Scientist: The target is a thioredoxin from Geodermatophilaceae: MGGPTAVLEGLGVRPADADLTVVQFSSAFCGPCRATRARLQHLQATRPGLACVQVDAESHLDAVRALGVRRTPTLLYLDREGRLLGRSDGAPRPQELTALVDAHTGARS

The starting nanobody, numbered sequentially along its chain, is: QLQLVESGGGLVQAGGSMRLSCAASRNIINLVMGWHRQAPGKQRELVAKIFFTETIYADSVKGRFTISRDNTKNTVYLQMNSLKVEDTAVYYCAARGEDSLELYWGQGTQVTVSS

Folding the sequences together gives this model.
């Protein structure tokens, strides 16, 4: 019955705690997953409004199915109200990721 | 079109050993291969997975189970030593591409560990 928000809350995602929450689904043996995680960690170091949640997809296959996650990495972007702003199916381009984060964390141009 | 067929299951006494095999219908060299298990009334859980030379094991089987593969035979193995009653389950072979969460599953083989 619950939508994507309920599934994500079951994974421990708390969108109200940040301006932007990025949920990354990852799998074992995934180089692009590691690279994307490192970029998010780098962005988070200077954007206090950014929260990042790392989910091991193979430990949460029911959630993966419910959210339509078919490949890794997959990133879900949530506002403070838990609304899905968008998603990346596969590793996002670094410039696109940075721009999305800056647009939603209150960074000033 | 990947088919996986498990074999080697059966009844074994606690403390014993058993080797499971998983024959694949095509080349597996570029696939993440693994074993999962499902005991009655429980969710299916990861046991082990292998990609090239790298392996990952569930904590409950570390030191007792070994996953290996023979790419020339398109076969993956699970050597299970020091078996415990709680290892009783249907064991499933699984395969996926490196960046895919779409798993191919075998039909499973029963492993029963008696005390």
């Amino acid at each position: 019955m619950g939508g994507p928000t309920a599934v994500l809350e079951g994974l421990g995602v708390r969108p109200a705690d940040a301006d932007l929450t990025v949920v990354q689904f990852s799998s074992a043996f995934c180089g692009p997953c590691r690279a994307t995680r490192a970029r998010l960690q780098h962005l988070q170091a200077t954007r206090p409004g950014l929260a990042c949640v790392q989910v091991d997809a193979e430990s949460h296959l029911d959630a993966v199915r419910a959210l339509g996650v078919r490949r890794t990495p997959t990133l879900l972007y949530l506002d403070r109200e838990g609304r899905l702003l968008g998603r990346s199916d596969g590793a996002p381009r670094p410039q696109e990721l940075t721009a999305l984060v800056d647009a939603h964390t209150g960074a000033r141009s | 079109q990947l088919q996986l067929v498990e074999s080697g299951g059966g009844l074994v006494q606690a403390g014993g050993s058993m080797r499971l095999s998983c024959a694949a219908s095509r080349n597996i060299i570029n696939l993440v291969m693994g074993w999962h298990r499902q005991a009655p009334g429980k969710q299916r859980e990861l046991v082990a997975k292998i990609f090239f030379t790298e392996t990952i094991y569930a904590d409950s089987v570390k030191g007792r189970f070994t996953i290996s593969r023979d790419n020339t035979k398109n076969t993956v193995y699970l050597q299970m030593n020091s078996l415990k009653v709680e290892d009783t389950a249907v064991y499933y072979c699984a395969a996926r591409g490196e960046d895919s969460l779409e798993l191919y599953w075998g039909q499973g083989t029963q492993v029963t560990v008696s005390s």

Colleague: All the structures and binding effects here are computed predictions, not measurements.

Scientist: Does L101R gain or lose affinity compared with the starting design?

Colleague: It loses a great deal of predicted affinity. The binder's Leu101, in CDR3, nestles against target Ala57, Val64 and Val69 through Thr72, and shares a backbone hydrogen bond with target Arg70. The arginine variant has no reliable pose. Probably a long, charged side chain suits neither this largely nonpolar pocket nor the target arginines beside it.

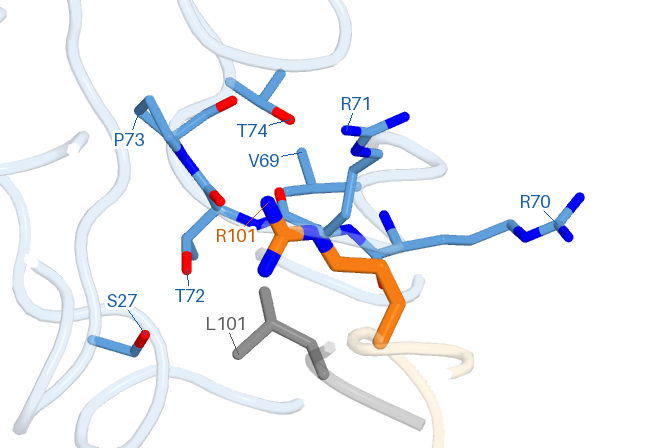
L101R laid onto the earlier design's pose, with the old side chain gray, the new one orange, and target residues, including Val69 through Thr72, blue. Throughout, dashed lines are the polar contacts of just the one model drawn; the description keeps to bonds found in a majority of the models.

Scientist: What happens to binding with F51V and R96N together?

Colleague: It is predicted to get much weaker. The binder's Phe51, in CDR2, rests against target Phe29, while Arg96, in CDR3, forms a salt bridge with target Glu58 and a hydrogen bond to the backbone of target Ala28. The shorter replacements may not reach those partners, but the variant cannot be placed with confidence, and neither mutation can be blamed alone.

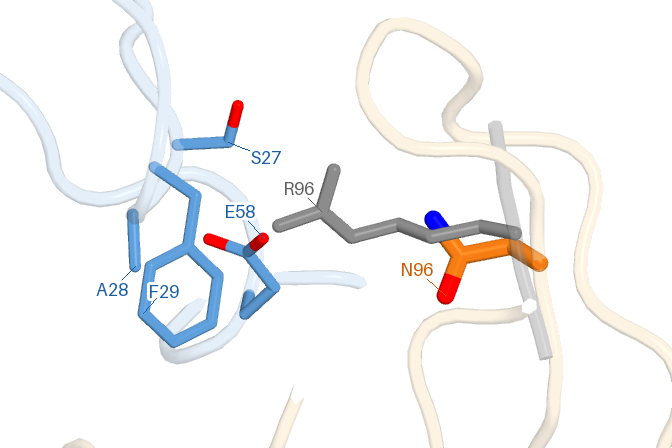
R96N with target Ser27, Ala28, Phe29 and Glu58.

Scientist: Tighter or looser binding after D99Y?

Colleague: Tighter, by prediction, so this becomes the current lead. In CDR3, Asp99 forms a salt bridge with target Arg71. Tyrosine gives that up and lies against target Cys30 and Pro32, keeping the backbone hydrogen bond to target Thr72. Covering that nonpolar patch seems worth more than the charge pair.

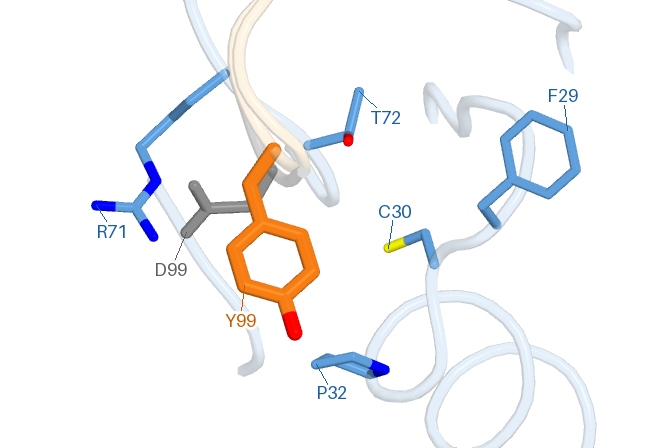
D99Y with target Cys30, Pro32, Arg71 and Thr72.

Scientist: Is L101I an improvement over the current lead?

Colleague: No, it is a large predicted setback. Isoleucine stays in the pocket but loses leucine's contacts with target Arg71 and Thr72 and its backbone hydrogen bond to target Arg70. The binder's Tyr99 also loses contact with target Cys30. Branching next to the backbone may shift the loop, even though the side chain remains hydrophobic.

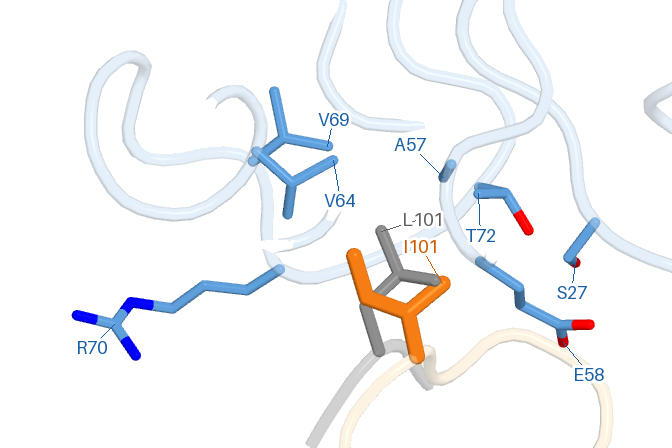
L101I with target Ala57, Val64, Val69, Arg70 and Thr72.

Scientist: Would R96H help or hurt the interaction?

Colleague: It is expected to hurt badly. Histidine makes a hydrogen bond to target Glu58 in place of the salt bridge, and the bond to target Ala28 disappears, presumably because histidine is shorter and mostly neutral. New contacts, from binder Gln43 to target Asp62 and binder Ile56 to target Ala28, do not compensate.

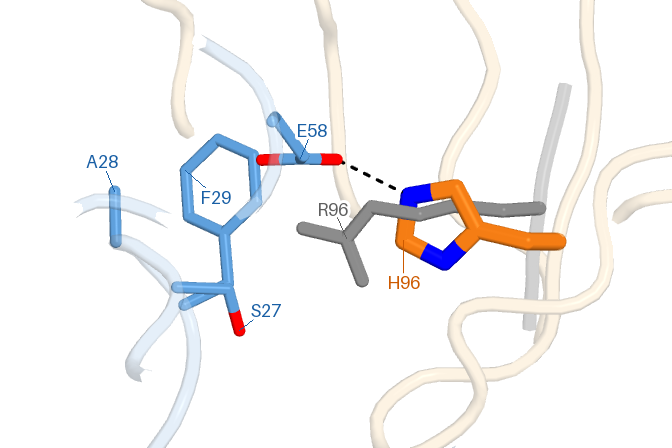
R96H with target Ala28, Phe29 and Glu58.

Scientist: True or false: the V32Q variant binds less tightly than the current lead.

Colleague: True, much less tightly in the prediction. Val32, in CDR1, touches target Phe29. Glutamine keeps that contact and adds a hydrogen bond to the backbone of target Ala28, but the binder's Arg96 loses its own bond there. The new bond apparently displaces a more useful one.

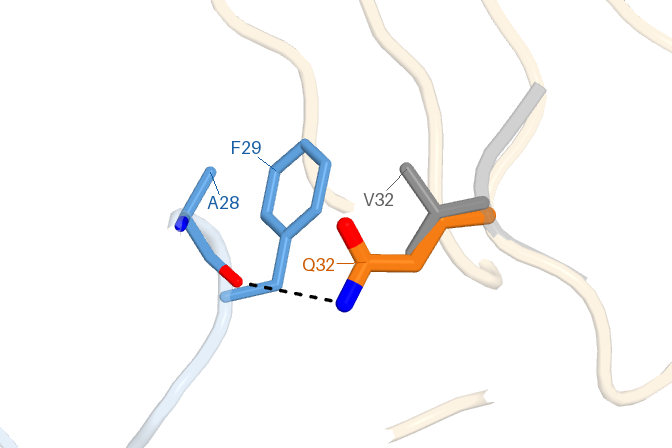
V32Q with target Ala28 and Phe29.

Scientist: Explain whether I50Y gains or loses affinity.

Colleague: It loses predicted affinity. Isoleucine and tyrosine alike only graze target Phe29 from this CDR2 position, so the contacts do not explain the loss.

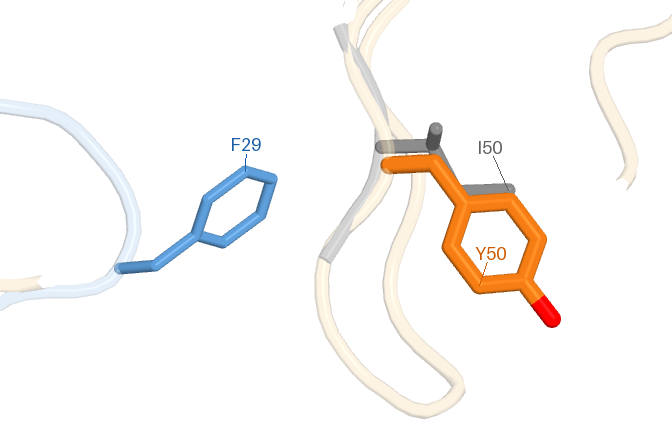
I50Y with target Phe29.

Scientist: What happens if we go with S100G?

Colleague: Modelled binding gets much weaker. Both residues merely brush target Arg70, but the binder's neighbouring Leu101 loses contact with target Arg71. Glycine's flexibility may loosen the stretch of CDR3 that positions the leucine.

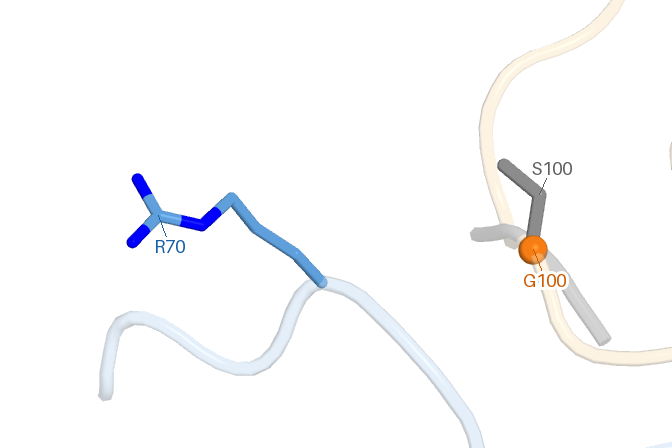
S100G with target Arg70.

Scientist: Tighter or looser after R96W?

Colleague: Far looser, as computed, and without a dependable pose. Tryptophan cannot reproduce arginine's salt bridge to target Glu58, and its rigid bulk may fit poorly beside target Ala28.

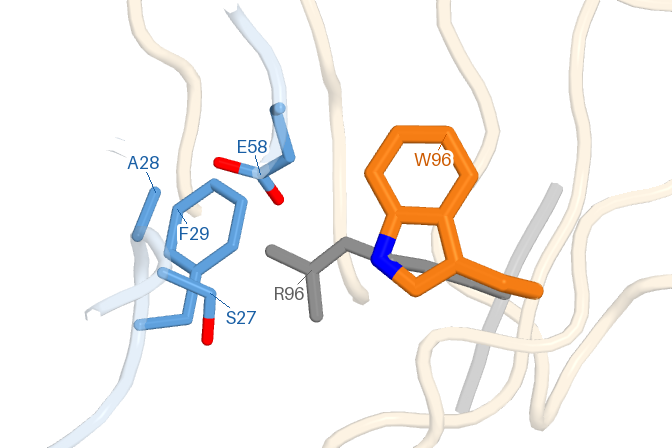
R96W with target Ala28, Phe29 and Glu58.

Scientist: Does Y99S improve on the current lead?

Colleague: No, predicted binding falls sharply, and the pose is uncertain. Serine keeps a hydroxyl but lacks the ring, which suggests that tyrosine's value lies in covering target Cys30 and Pro32.

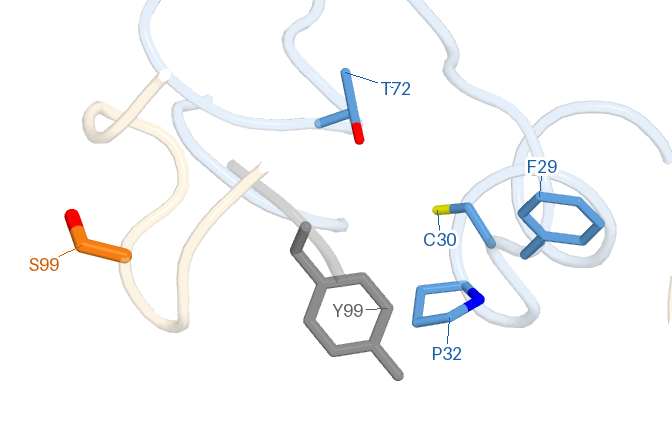
Y99S laid onto the earlier design's pose, with target Cys30, Pro32 and Thr72.

Scientist: Would R96K help or hurt?

Colleague: Hurt, severely, according to the prediction, which yields no trustworthy pose. Lysine is still positive, so charge alone seems insufficient. Arginine's broad guanidinium group is probably what lets it engage target Glu58 and the Ala28 backbone together.

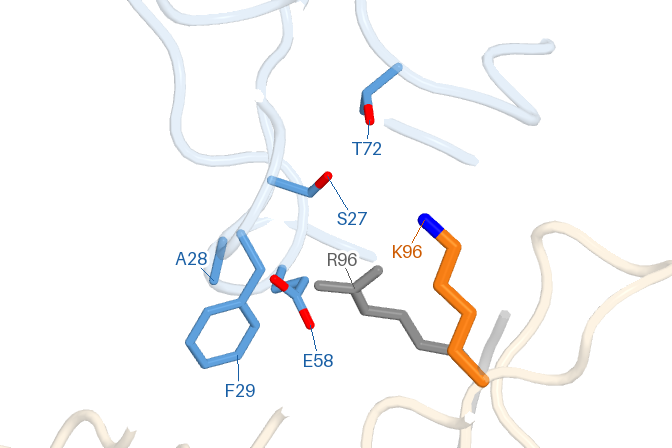
R96K laid onto the earlier design's pose, with target Ala28, Phe29 and Glu58.

Scientist: True or false: combining E102I and L103I makes binding less tight.

Colleague: False; it is predicted to be tighter, and both mutations join D99Y in the current lead. Before this step, the binder's Glu102 hardly reaches target Arg70, although they form a salt bridge in the starting design, and its Leu103 only skims target Leu61. Now Ile102 sits against Arg70 and Ile103 against Leu61. Closer nonpolar packing along CDR3 may be the reason, since arginine also has a hydrocarbon stem, but neither mutation can be credited separately.

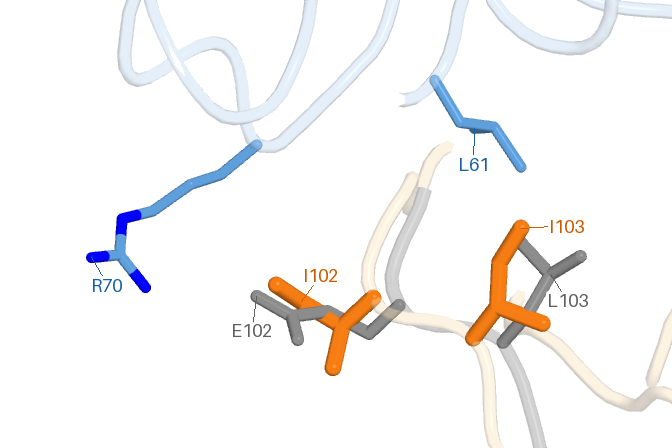
E102I and L103I with target Leu61 and Arg70.

Scientist: Does V32T gain or lose affinity against that lead?

Colleague: It loses affinity in the prediction. Threonine is shaped like valine and still touches target Phe29, so no lost contact accounts for it. A hydroxyl may simply suit that aromatic surface less well than a methyl.

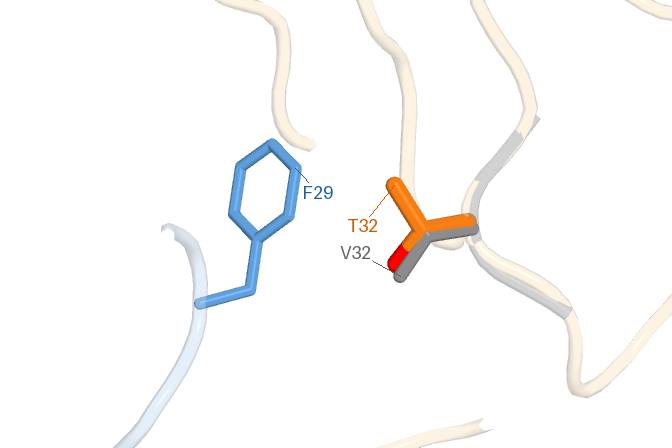
V32T with target Phe29.

Scientist: What happens to binding with F51V plus Y99D?

Colleague: It is expected to weaken greatly, and no clear pose emerges. The binder gives up the ring that meets target Phe29 and the ring that covers target Cys30 and Pro32. The earlier D99Y step suggests that returning to aspartate costs something, but the share due to F51V is unknown.

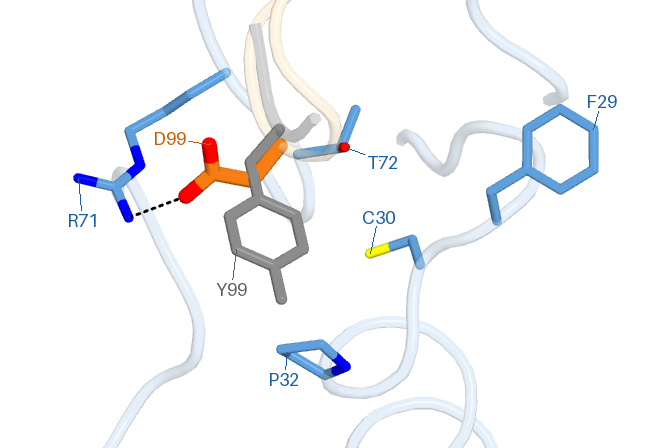
Y99D with target Cys30, Pro32, Arg71 and Thr72.

Scientist: Tighter or looser with L101F?

Colleague: Much looser, by prediction, with no convincing placement. Phenylalanine is hydrophobic but may be too bulky for leucine's space among target Ala57, Val64 and Val69. Alongside the arginine and isoleucine results, this suggests a pocket that selects for shape as well as chemistry.

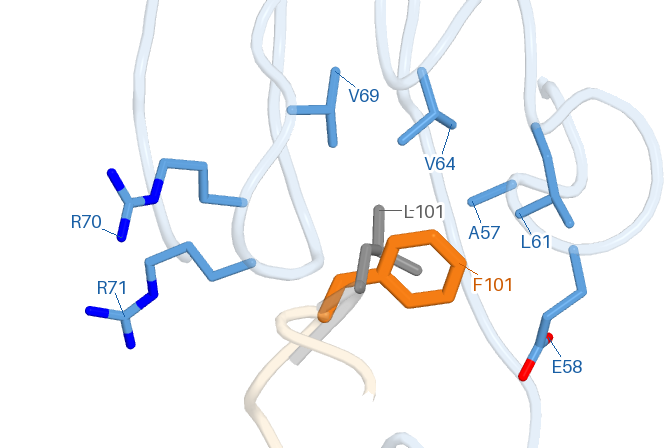
L101F with target Ala57, Val64, Val69 and Arg70.

Scientist: Is K49S an improvement over the current lead?

Colleague: Yes, a predicted improvement, and it is carried forward. Lys49, in CDR2, touches target Ala28 and Phe29 and forms a salt bridge with target Glu58. Serine keeps only the Phe29 contact, while the binder's Ile56 gains contact with Ala28. A smaller residue may let CDR2 settle more comfortably, and Glu58 still has the binder's Arg96 as a partner.

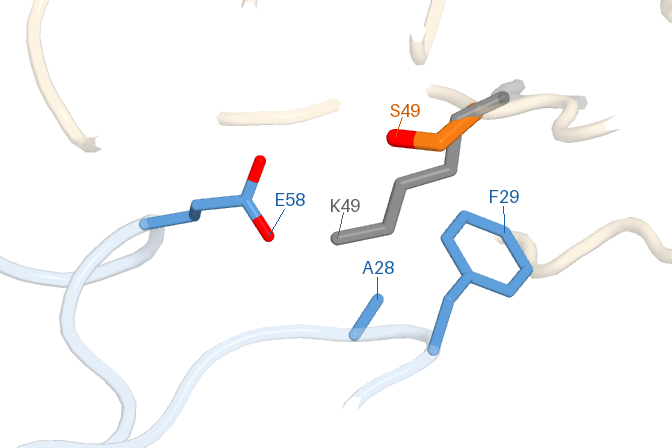
K49S with target Ala28, Phe29 and Glu58.

Scientist: Which design comes out best overall?

Colleague: The one carrying K49S, D99Y, E102I and L103I. It is predicted to bind far better than the start, with a confidently modelled interface. Its sequence is: QLQLVESGGGLVQAGGSMRLSCAASRNIINLVMGWHRQAPGKQRELVASIFFTETIYADSVKGRFTISRDNTKNTVYLQMNSLKVEDTAVYYCAARGEYSLIIYWGQGTQVTVSS

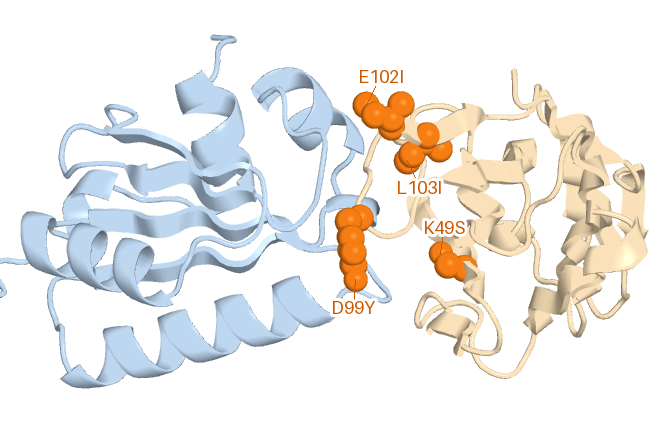
The whole final complex, with the target pale blue, the binder pale orange and the side chains that differ from the start as orange spheres.

Scientist: What does this target want from a binder?

Colleague: The predictions favor a CDR3 with leucine at 101 for the pocket around target Ala57, Val64 and Val69, arginine at 96 for target Glu58 and Ala28, and tyrosine at 99 over target Cys30 and Pro32. The loop's backbone bonds to target Arg70 and Thr72. Isoleucines at 102 and 103 are favored as a pair, against target Arg70 and Leu61.

Around target Phe29, the favored binder has a small nonpolar Val32 and a compact Ser49, alongside Phe51, Glu54 and Ile56, whose individual worth is untested. Its framework residues Gln43, Leu46 and Trp105 meet the target's helical Asp62, Glu58 and Leu61, respectively.

The predictions discourage replacing the binder's Arg96 or Leu101, even with close relatives, and disfavor polar residues at 32, tyrosine at 50, small residues at 99 and glycine at 100. They do not reward every salt bridge: those from binder positions 49 and 99 can be given up for a gain, while the one from Arg96 appears worth protecting.